The target is the flagellar FliJ protein.

Target sequence: MKSLAAQRARIARVRRVQHLQAVGAAAQAESKLVQLEGNADRLQTLRASLSGEAGITSGAALGNARELAMRLDDVRHGLSKAIGSAKEAVELRSQERIGAHIARESAERLQVRAVAEMHKMIEERMAASFRPRRKEAGND

Starting antibody Fv, numbered sequentially along each chain: VH: QVQLVQSGAEVKKPGASVKVSCKAFGYTFTNFSIHWVRQAPGQGLEWVGWIFPSLGIINYAQKFQGRVTMTRDTSISTAYMELSRLRSDDTAVYYCARKGYGRRGRDDLAYWGQGTMVTVSS VL: DIQMTQSPSSVSASVGDRVTIACRASQSISNNLNWYQQRPGKAPQLLIYAASSLESGVPSRFSGSGSGTDFTLTINSLQPEDFATYYCQQDDKVPMTFGGGTKLEIK

Computed backbone of the complex, before any changes:
């Protein structure tokens, strides 16, 4: 017969693993967002540098600068799309982490109670084994 | 005409790394992102990520984060994808691809390399 | 991630037939849907972008329709070269994702 304490210990171990996984996933999502935001800043800086004076004496240089600016704007749009997705992932993984934390705490609390109940039962059996004898006088 | 030419087939053991190249012809290489897409035998298509060659800016699918590295050499108009800690389920044809002209905000992949078969066997 | 579901997974048809292939997104992707044809041993080829815009050089017997979550690729009057696998792909959100494919076989 499996004890309640053993069952609750197994569940608590599962919840601890799930919580660790959720913490890792949340950290990974936040790191990705920071990376994408940093790259967006780098692109903005490069894009802004192209707003300076174009070479008046070269139509080819002006055309190349315009083409690069158009391509940078397109890549910035792609990063904005990726940032939006990353923000959604951060929110989702944060919600999952919080839920896993609560589940772990609940399982650990139940485990503690099950162990305490087991110890109480053991103490009651031991007390019953050493019950003092009744007095001889027996007034019952 | 836009053309993407990839390196040859590779056979690797589990735990090794592979680096696939994609040389671009017929357009200004630094102006367009190169996407990488793979296809396991008999399976569908899976996006790996893209690199924008001008700054080496990358965006990887989460599944590959930490195992994939995309780089480029702009002097020879070549993009690279390296996948590390290979497993048997990384066996696939790996394609590079580029979006179509005039499609701002889109990632329709109009130009494809011929593919590079990477086989991971124990 | 946006799941792209194609149906059917395979279809048998004869030269001259009209075939429709469905693609459904797990959430609205507006018109951000592309279609590809892949012949055995070859790289995919873009057929349709923006749900309904025909890529240059693609025969007019191919057409795309739909918006939001439900999309259709239609091939009128099948030709022998059309027997291939077809994939839809969304480019609305990262990561871009592909449908599982529809294999079009000769009957």
């Amino acid at each position: 017969m499996k004890s309640l304490a053993a069952q609750r210990a197994r569940i608590a171990r599962v919840r601890r693993v799930q919580h660790l996984q959720a913490v890792g996933a949340a950290a990974q999502a936040e790191s990705k967002l920071v990376q994408l935001e940093g790259n967006a800043d780098r692109l903005q800086t490069l894009r802004a540098s192209l707003s300076g004076e174009a070479g008046i004496t070269s139509g080819a240089a002006l055309g190349n600068a315009r083409e690069l600016a158009m391509r940078l704007d397109d890549v910035r749009h792609g990063l904005s799309k990726a940032i939006g997705s990353a923000k959604e992932a951060v929110e989702l993984r944060s919600q999952e982490r919080i839920g896993a934390h609560i589940a772990r705490e609940s399982a650990e609390r139940l485990q503690v109670r099950a162990v305490a109940e087991m110890h109480k039962m053991i103490e009651e059996r031991m007390a019953a084994s050493f019950r003092p004898r009744r007095k001889e006088a027996g007034n019952d | 005409q836009v053309q993407l030419v990839q390196s040859g087939a590779e056979v690797k053991k589990p735990g090794a790394s592979v680096k696939v190249s994609c040389k671009a012809f017929g357009y200004t290489f630094t102006n367009f992102s190169i996407h990488w897409v793979r296809q396991a035998p008999g399976q569908g298509l899976e996006w790996v990520g893209w690199i924008f060659p001008s700054l080496g800016i990358i965006n990887y699918a989460q599944k590959f984060q930490g195992r994939v590295t995309m780089t480029r050499d702009t002097s020879i108009s070549t993009a690279y994808m390296e996948l590390s800690r290979l497993r048997s389920d990384d066996t696939a044809v790996y394609y590079c691809a580029r979006k179509g002209y005039g499609r701002r905000g889109r990632d329709d992949l109009a130009y494809w390399g011929q593919g590079t078969m990477v086989t991971v066997s124990s | 991630d946006i799941q792209m579901t194609q149906s059917p997974s395979s279809v048998s048809a004869s030269v001259g037939d009209r075939v429709t292939i469905a693609c459904r997104a797990s959430q609205s992707i507006s018109n951000n849907l592309n279609w590809y044809q892949q012949r055995p041993g070859k790289a995919p080829q873009l057929l349709i972008y923006a749900a309904s815009s025909l890529e240059s050089g693609v025969p007019s017997r191919f057409s795309g329709s739909g918006s939001g979550t439900d999309f259709t690729l239609t091939i009128n009057s099948l030709q022998p070269e059309d027997f291939a696998t077809y994939y839809c792909q969304q480019d609305d959100k990262v990561p871009m994702t592909f449908g599982g494919g529809t294999k079009l076989e000769i009957k």

The structures and binding effects described here, however plausible, are predictions and have not been measured.

## Trial 1: Light-chain Asp91Ile

If light-chain Asp91Ile were adopted, would it be worth keeping?

Result: No, predicted binding declines relative to the starting design. Asp91 has a backbone hydrogen bond with the target's Lys81. The variant cannot be placed reliably, but losing a negative charge near that lysine may explain the decline.

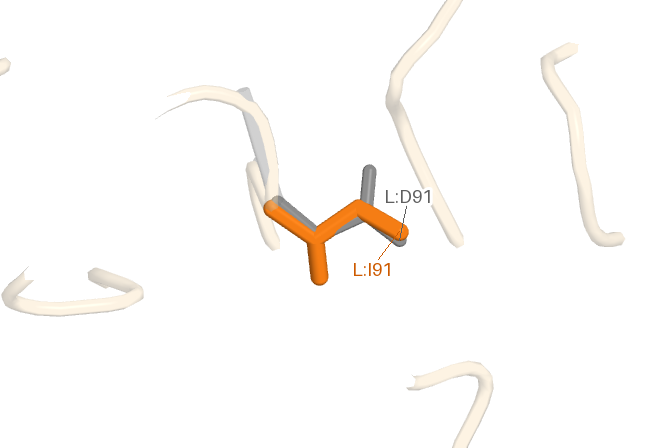
Light-chain Asp91Ile overlaid on the earlier pose, with the old side chain gray, the new one orange and no target residue (blue elsewhere) close enough to draw. In every panel, a dashed line is a polar contact in that particular model; some don't hold up in repeat predictions, and the text doesn't count them.

## Trial 2: Heavy-chain Asn59Glu

What is the verdict on heavy-chain Asn59Glu?

Result: Detrimental to predicted binding. Asn59 only grazes the target's Lys32, Leu36 and Ala82, and glutamate's placement is uncertain, so the contacts leave this unexplained.

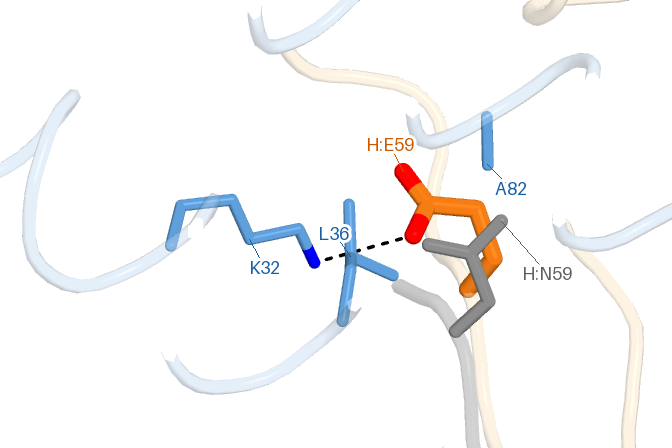
Heavy-chain Asn59Glu with target Lys32, Leu36 and Ala82.

## Trial 3: Heavy-chain Phe52Tyr

What is the expected outcome of heavy-chain Phe52Tyr?

Result: Probably unchanged binding, so phenylalanine stays. Its ring rests against the target's hydrophobic Leu43, Leu72 and Val75. Tyrosine may preserve that packing, though its position is unresolved.

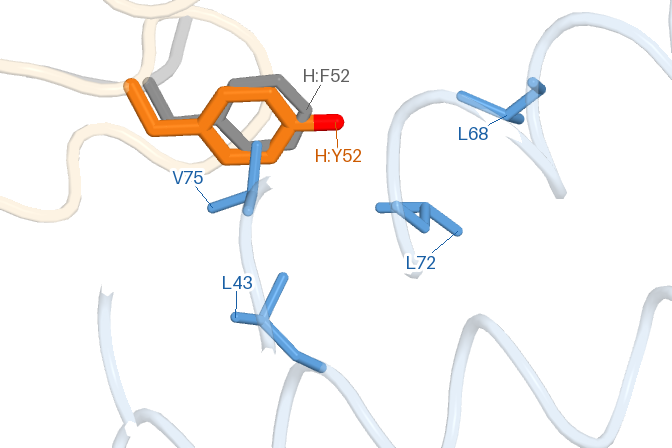
Heavy-chain Phe52Tyr with target Leu43, Leu68, Leu72 and Val75.

## Trial 4: Light-chain Asp91Gly

Can light-chain Asp91Gly be regarded as beneficial?

Result: No, it is predicted to be detrimental. The fate of the backbone hydrogen bond to target Lys81 is unclear. Since tiny glycine and bulky isoleucine both fall short, aspartate's charge may matter more than its size.

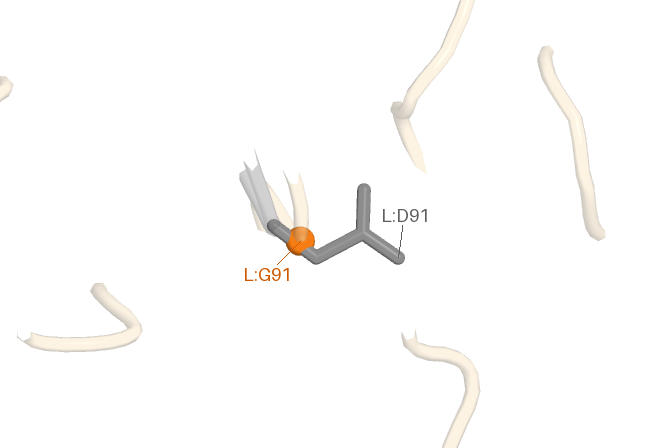
Light-chain Asp91Gly overlaid on the earlier pose, with no target residue near enough to draw.

## Trial 5: Heavy-chain Ile57Glu

Does the heavy-chain Ile57Glu variant bind more tightly than the best design so far?

Result: No, predicted binding is weaker. Ile57 sits against the target's Asn39 and Leu43. No dependable structure emerges for the variant, but a carboxylate probably suits this partly greasy patch poorly.

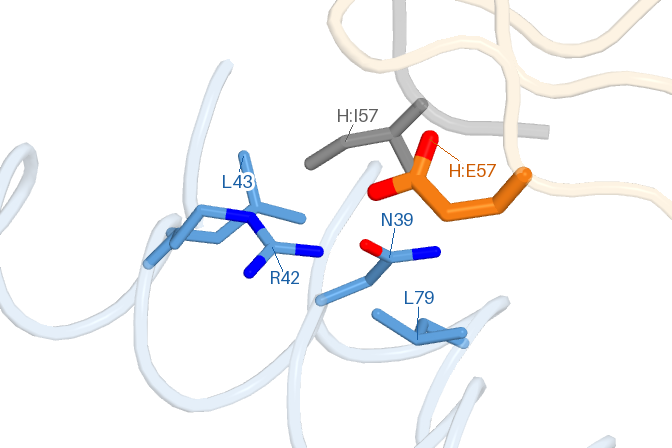
Heavy-chain Ile57Glu with target Asn39, Arg42, Leu43 and Leu79.

## Trial 6: Heavy-chain Gly105Tyr

Does heavy-chain Gly105Tyr strengthen or weaken the complex?

Result: It strengthens the modelled complex and is carried forward. Glycine, in CDR-H3, offers only a backbone hydrogen bond to the target's Asp74. Tyrosine keeps that bond and lies against target Asp74 and His77, and this added packing likely supplies the gain.

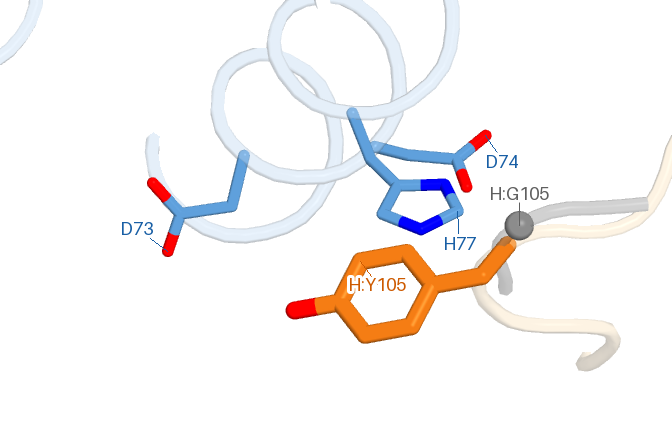
Heavy-chain Gly105Tyr with target Asp73, Asp74 and His77.

## Trial 7: Heavy-chain Asn59Trp

Would heavy-chain Asn59Trp be worth keeping?

Result: No, predicted binding falls sharply against the best design so far. Asparagine just brushes target Lys32, Leu36 and Ala82, while tryptophan's contacts are uncertain. With glutamate also unfavorable, this position may prefer something small and neutral.

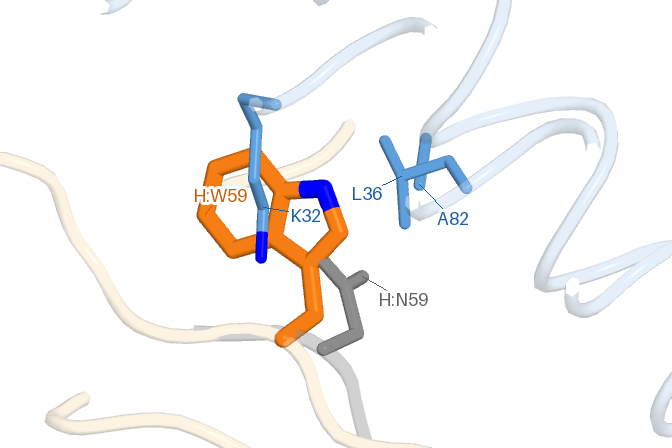
Heavy-chain Asn59Trp with target Lys32, Leu36 and Ala82.

## Trial 8: Heavy-chain Asp107Glu

What is the verdict on heavy-chain Asp107Glu?

Result: Strongly detrimental to predicted binding. Asp107 forms a salt bridge with the target's Lys81. Glutamate keeps the charge but is one methylene longer, which may upset the bridge or the loop, though no reliable structure confirms this.

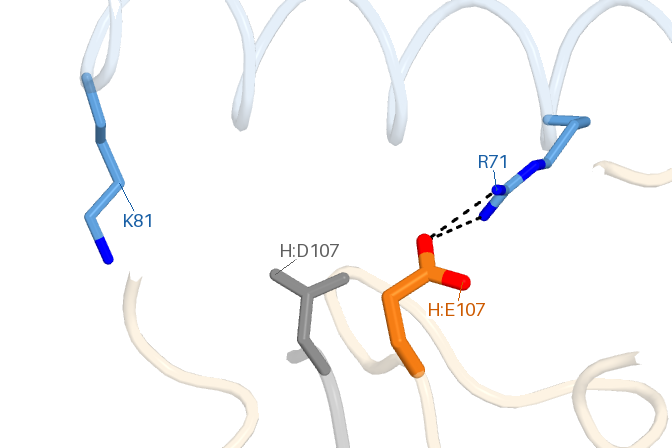
Heavy-chain Asp107Glu with target Arg71 and Lys81.

## Trial 9: Heavy-chain Arg104His

What is the expected outcome of heavy-chain Arg104His?

Result: Probably unchanged binding, so arginine stays. Here it only skims the target's Asp74, and histidine skims target Met70 and Asp74. Trading such marginal contacts seems to matter little.

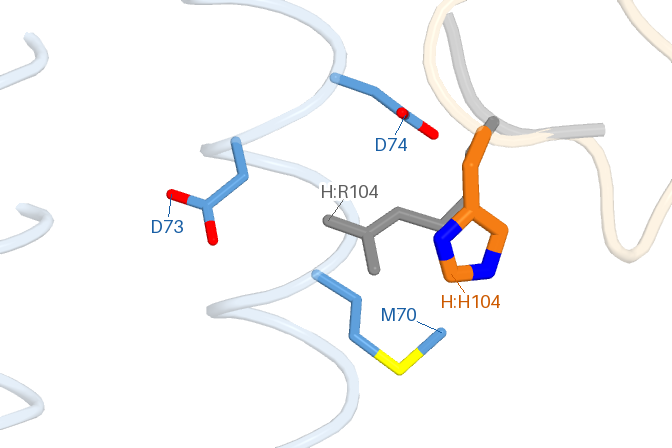
Heavy-chain Arg104His with target Met70, Asp73 and Asp74.

## Trial 10: Heavy-chain Tyr105Ile

Can heavy-chain Tyr105Ile be regarded as beneficial?

Result: No, it is predicted to be detrimental, and tyrosine remains. Isoleucine's placement is unclear, but its shorter, branched side chain probably cannot reproduce the flat ring's packing against target Asp74 and His77.

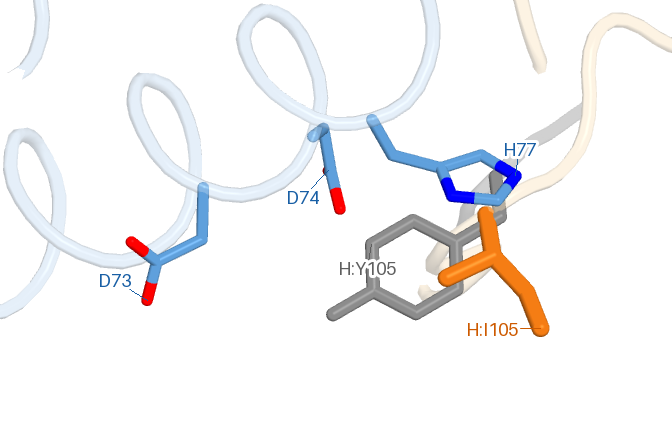
Heavy-chain Tyr105Ile with target Asp73, Asp74 and His77.

## Trial 11: Heavy-chain Ile58Thr

Does the heavy-chain Ile58Thr variant bind more tightly than the best design so far?

Result: No, computed binding is essentially unchanged, and isoleucine stays. It lightly touches target Gln35, Leu36 and Asn39, while threonine grazes only Gln35 and Asn39. The position appears peripheral.

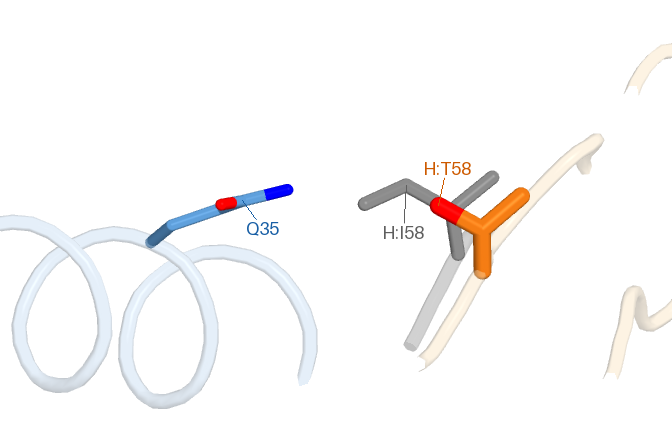
Heavy-chain Ile58Thr with target Gln35.

## Trial 12: Heavy-chain Tyr101Glu

Does heavy-chain Tyr101Glu strengthen or weaken the complex?

Result: It strengthens the predicted complex and is kept. Tyrosine scarcely reaches the target's Arg71, and glutamate makes no lasting target contact, so direct contacts do not explain the gain. Longer-range attraction to that arginine is one possibility.

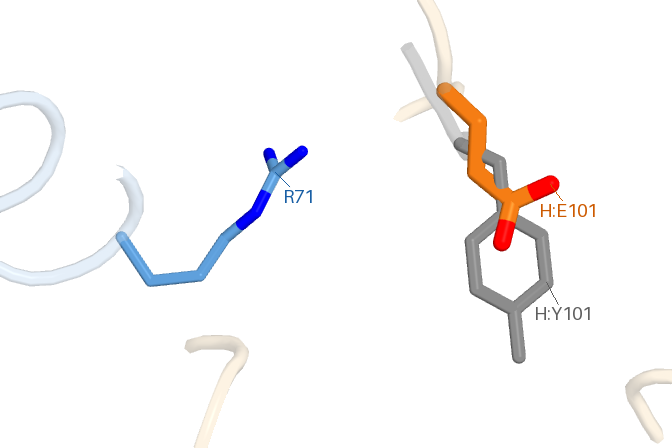
Heavy-chain Tyr101Glu with target Arg71.

## Trial 13: Heavy-chain Ser54Leu

If heavy-chain Ser54Leu were adopted, would it be worth keeping?

Result: Yes, predicted binding improves, and the change is carried forward. Serine hardly meets the target's Leu68, whereas leucine settles against it, plausibly extending the hydrophobic contact made by CDR-H2.

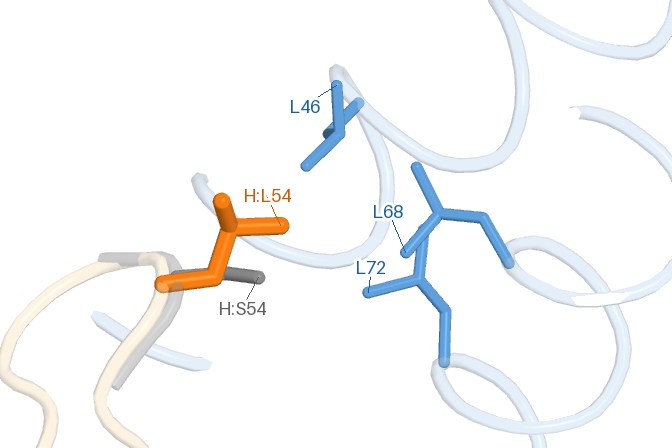
Heavy-chain Ser54Leu with target Leu46, Leu68 and Leu72.

## Trial 14: Heavy-chain Arg104Met

What is the verdict on heavy-chain Arg104Met?

Result: Neutral for predicted binding, so arginine stays. In the best design so far, Arg104 now leans on target Met70 and forms a salt bridge with target Asp73. Methionine gives up the bridge but packs against target Met70, Asp73 and Asp74, while heavy-chain Leu54 loses its packing with target Leu68. These gains and losses may cancel.

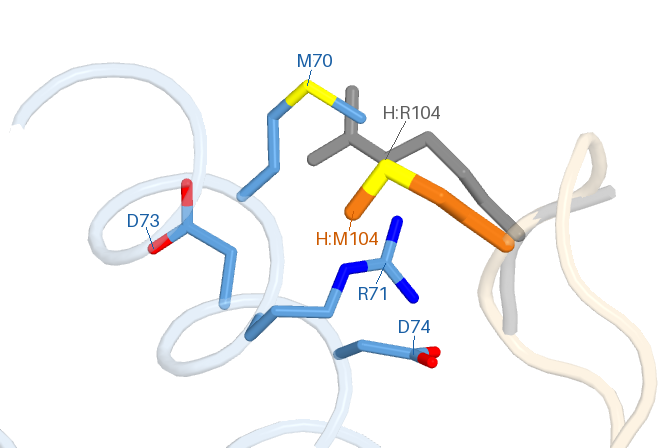
Heavy-chain Arg104Met with target Met70, Arg71, Asp73 and Asp74.

## Trial 15: Heavy-chain Phe52Ser

What is the expected outcome of heavy-chain Phe52Ser?

Result: Greatly diminished predicted binding. Serine still meets target Val75 but loses Leu43 and Leu72. Heavy-chain Leu54 and Leu55 also stop packing against target Leu68 and Arg42, respectively, suggesting that the ring anchors the loop. A like-charge encounter between heavy-chain Lys99 and target Arg71 disappears, but any relief seems too small to compensate.

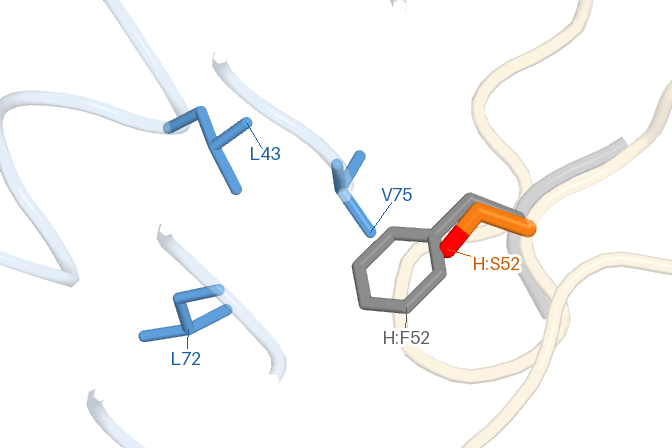
Heavy-chain Phe52Ser with target Leu43, Leu72 and Val75.

## What FliJ wants from a binder

The best design overall carries heavy-chain Ser54Leu, Tyr101Glu and Gly105Tyr. It is predicted to bind far better than the starting design, with moderate confidence in the modelled interface.

Final sequence: VH: QVQLVQSGAEVKKPGASVKVSCKAFGYTFTNFSIHWVRQAPGQGLEWVGWIFPLLGIINYAQKFQGRVTMTRDTSISTAYMELSRLRSDDTAVYYCARKGEGRRYRDDLAYWGQGTMVTVSS VL: DIQMTQSPSSVSASVGDRVTIACRASQSISNNLNWYQQRPGKAPQLLIYAASSLESGVPSRFSGSGSGTDFTLTINSLQPEDFATYYCQQDDKVPMTFGGGTKLEIK

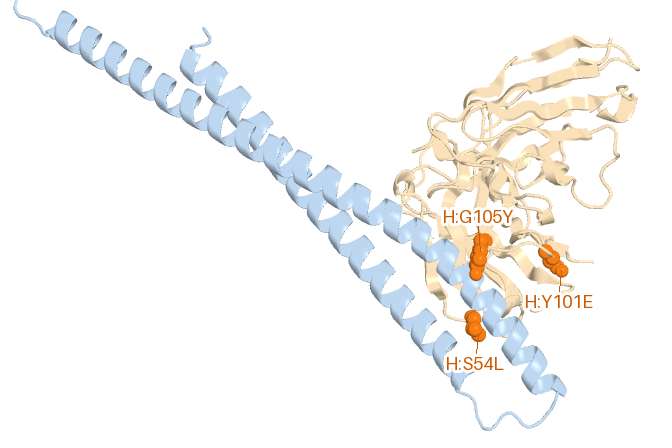
The final complex, with the target pale blue, the binder pale orange and the changed side chains as orange spheres.

Against FliJ's leucine-rich helices, the predictions favor a hydrophobic heavy-chain surface: an aromatic ring at 52, leucine at 54 and isoleucine at 57, beside the untested Trp50 and Leu55. In CDR-H3, they favor tyrosine at 105, against target Asp74 and His77, and glutamate at 101, for less certain reasons. Near target Lys81, they prefer aspartate at both heavy-chain 107 and light-chain 91.

Heavy-chain 58 and 104 tolerate the substitutions tried. The predictions argue against putting glutamate at heavy-chain 57 or 59, and most strongly against shrinking heavy-chain Phe52 to serine, enlarging Asn59 to tryptophan or lengthening Asp107, even with its charge preserved.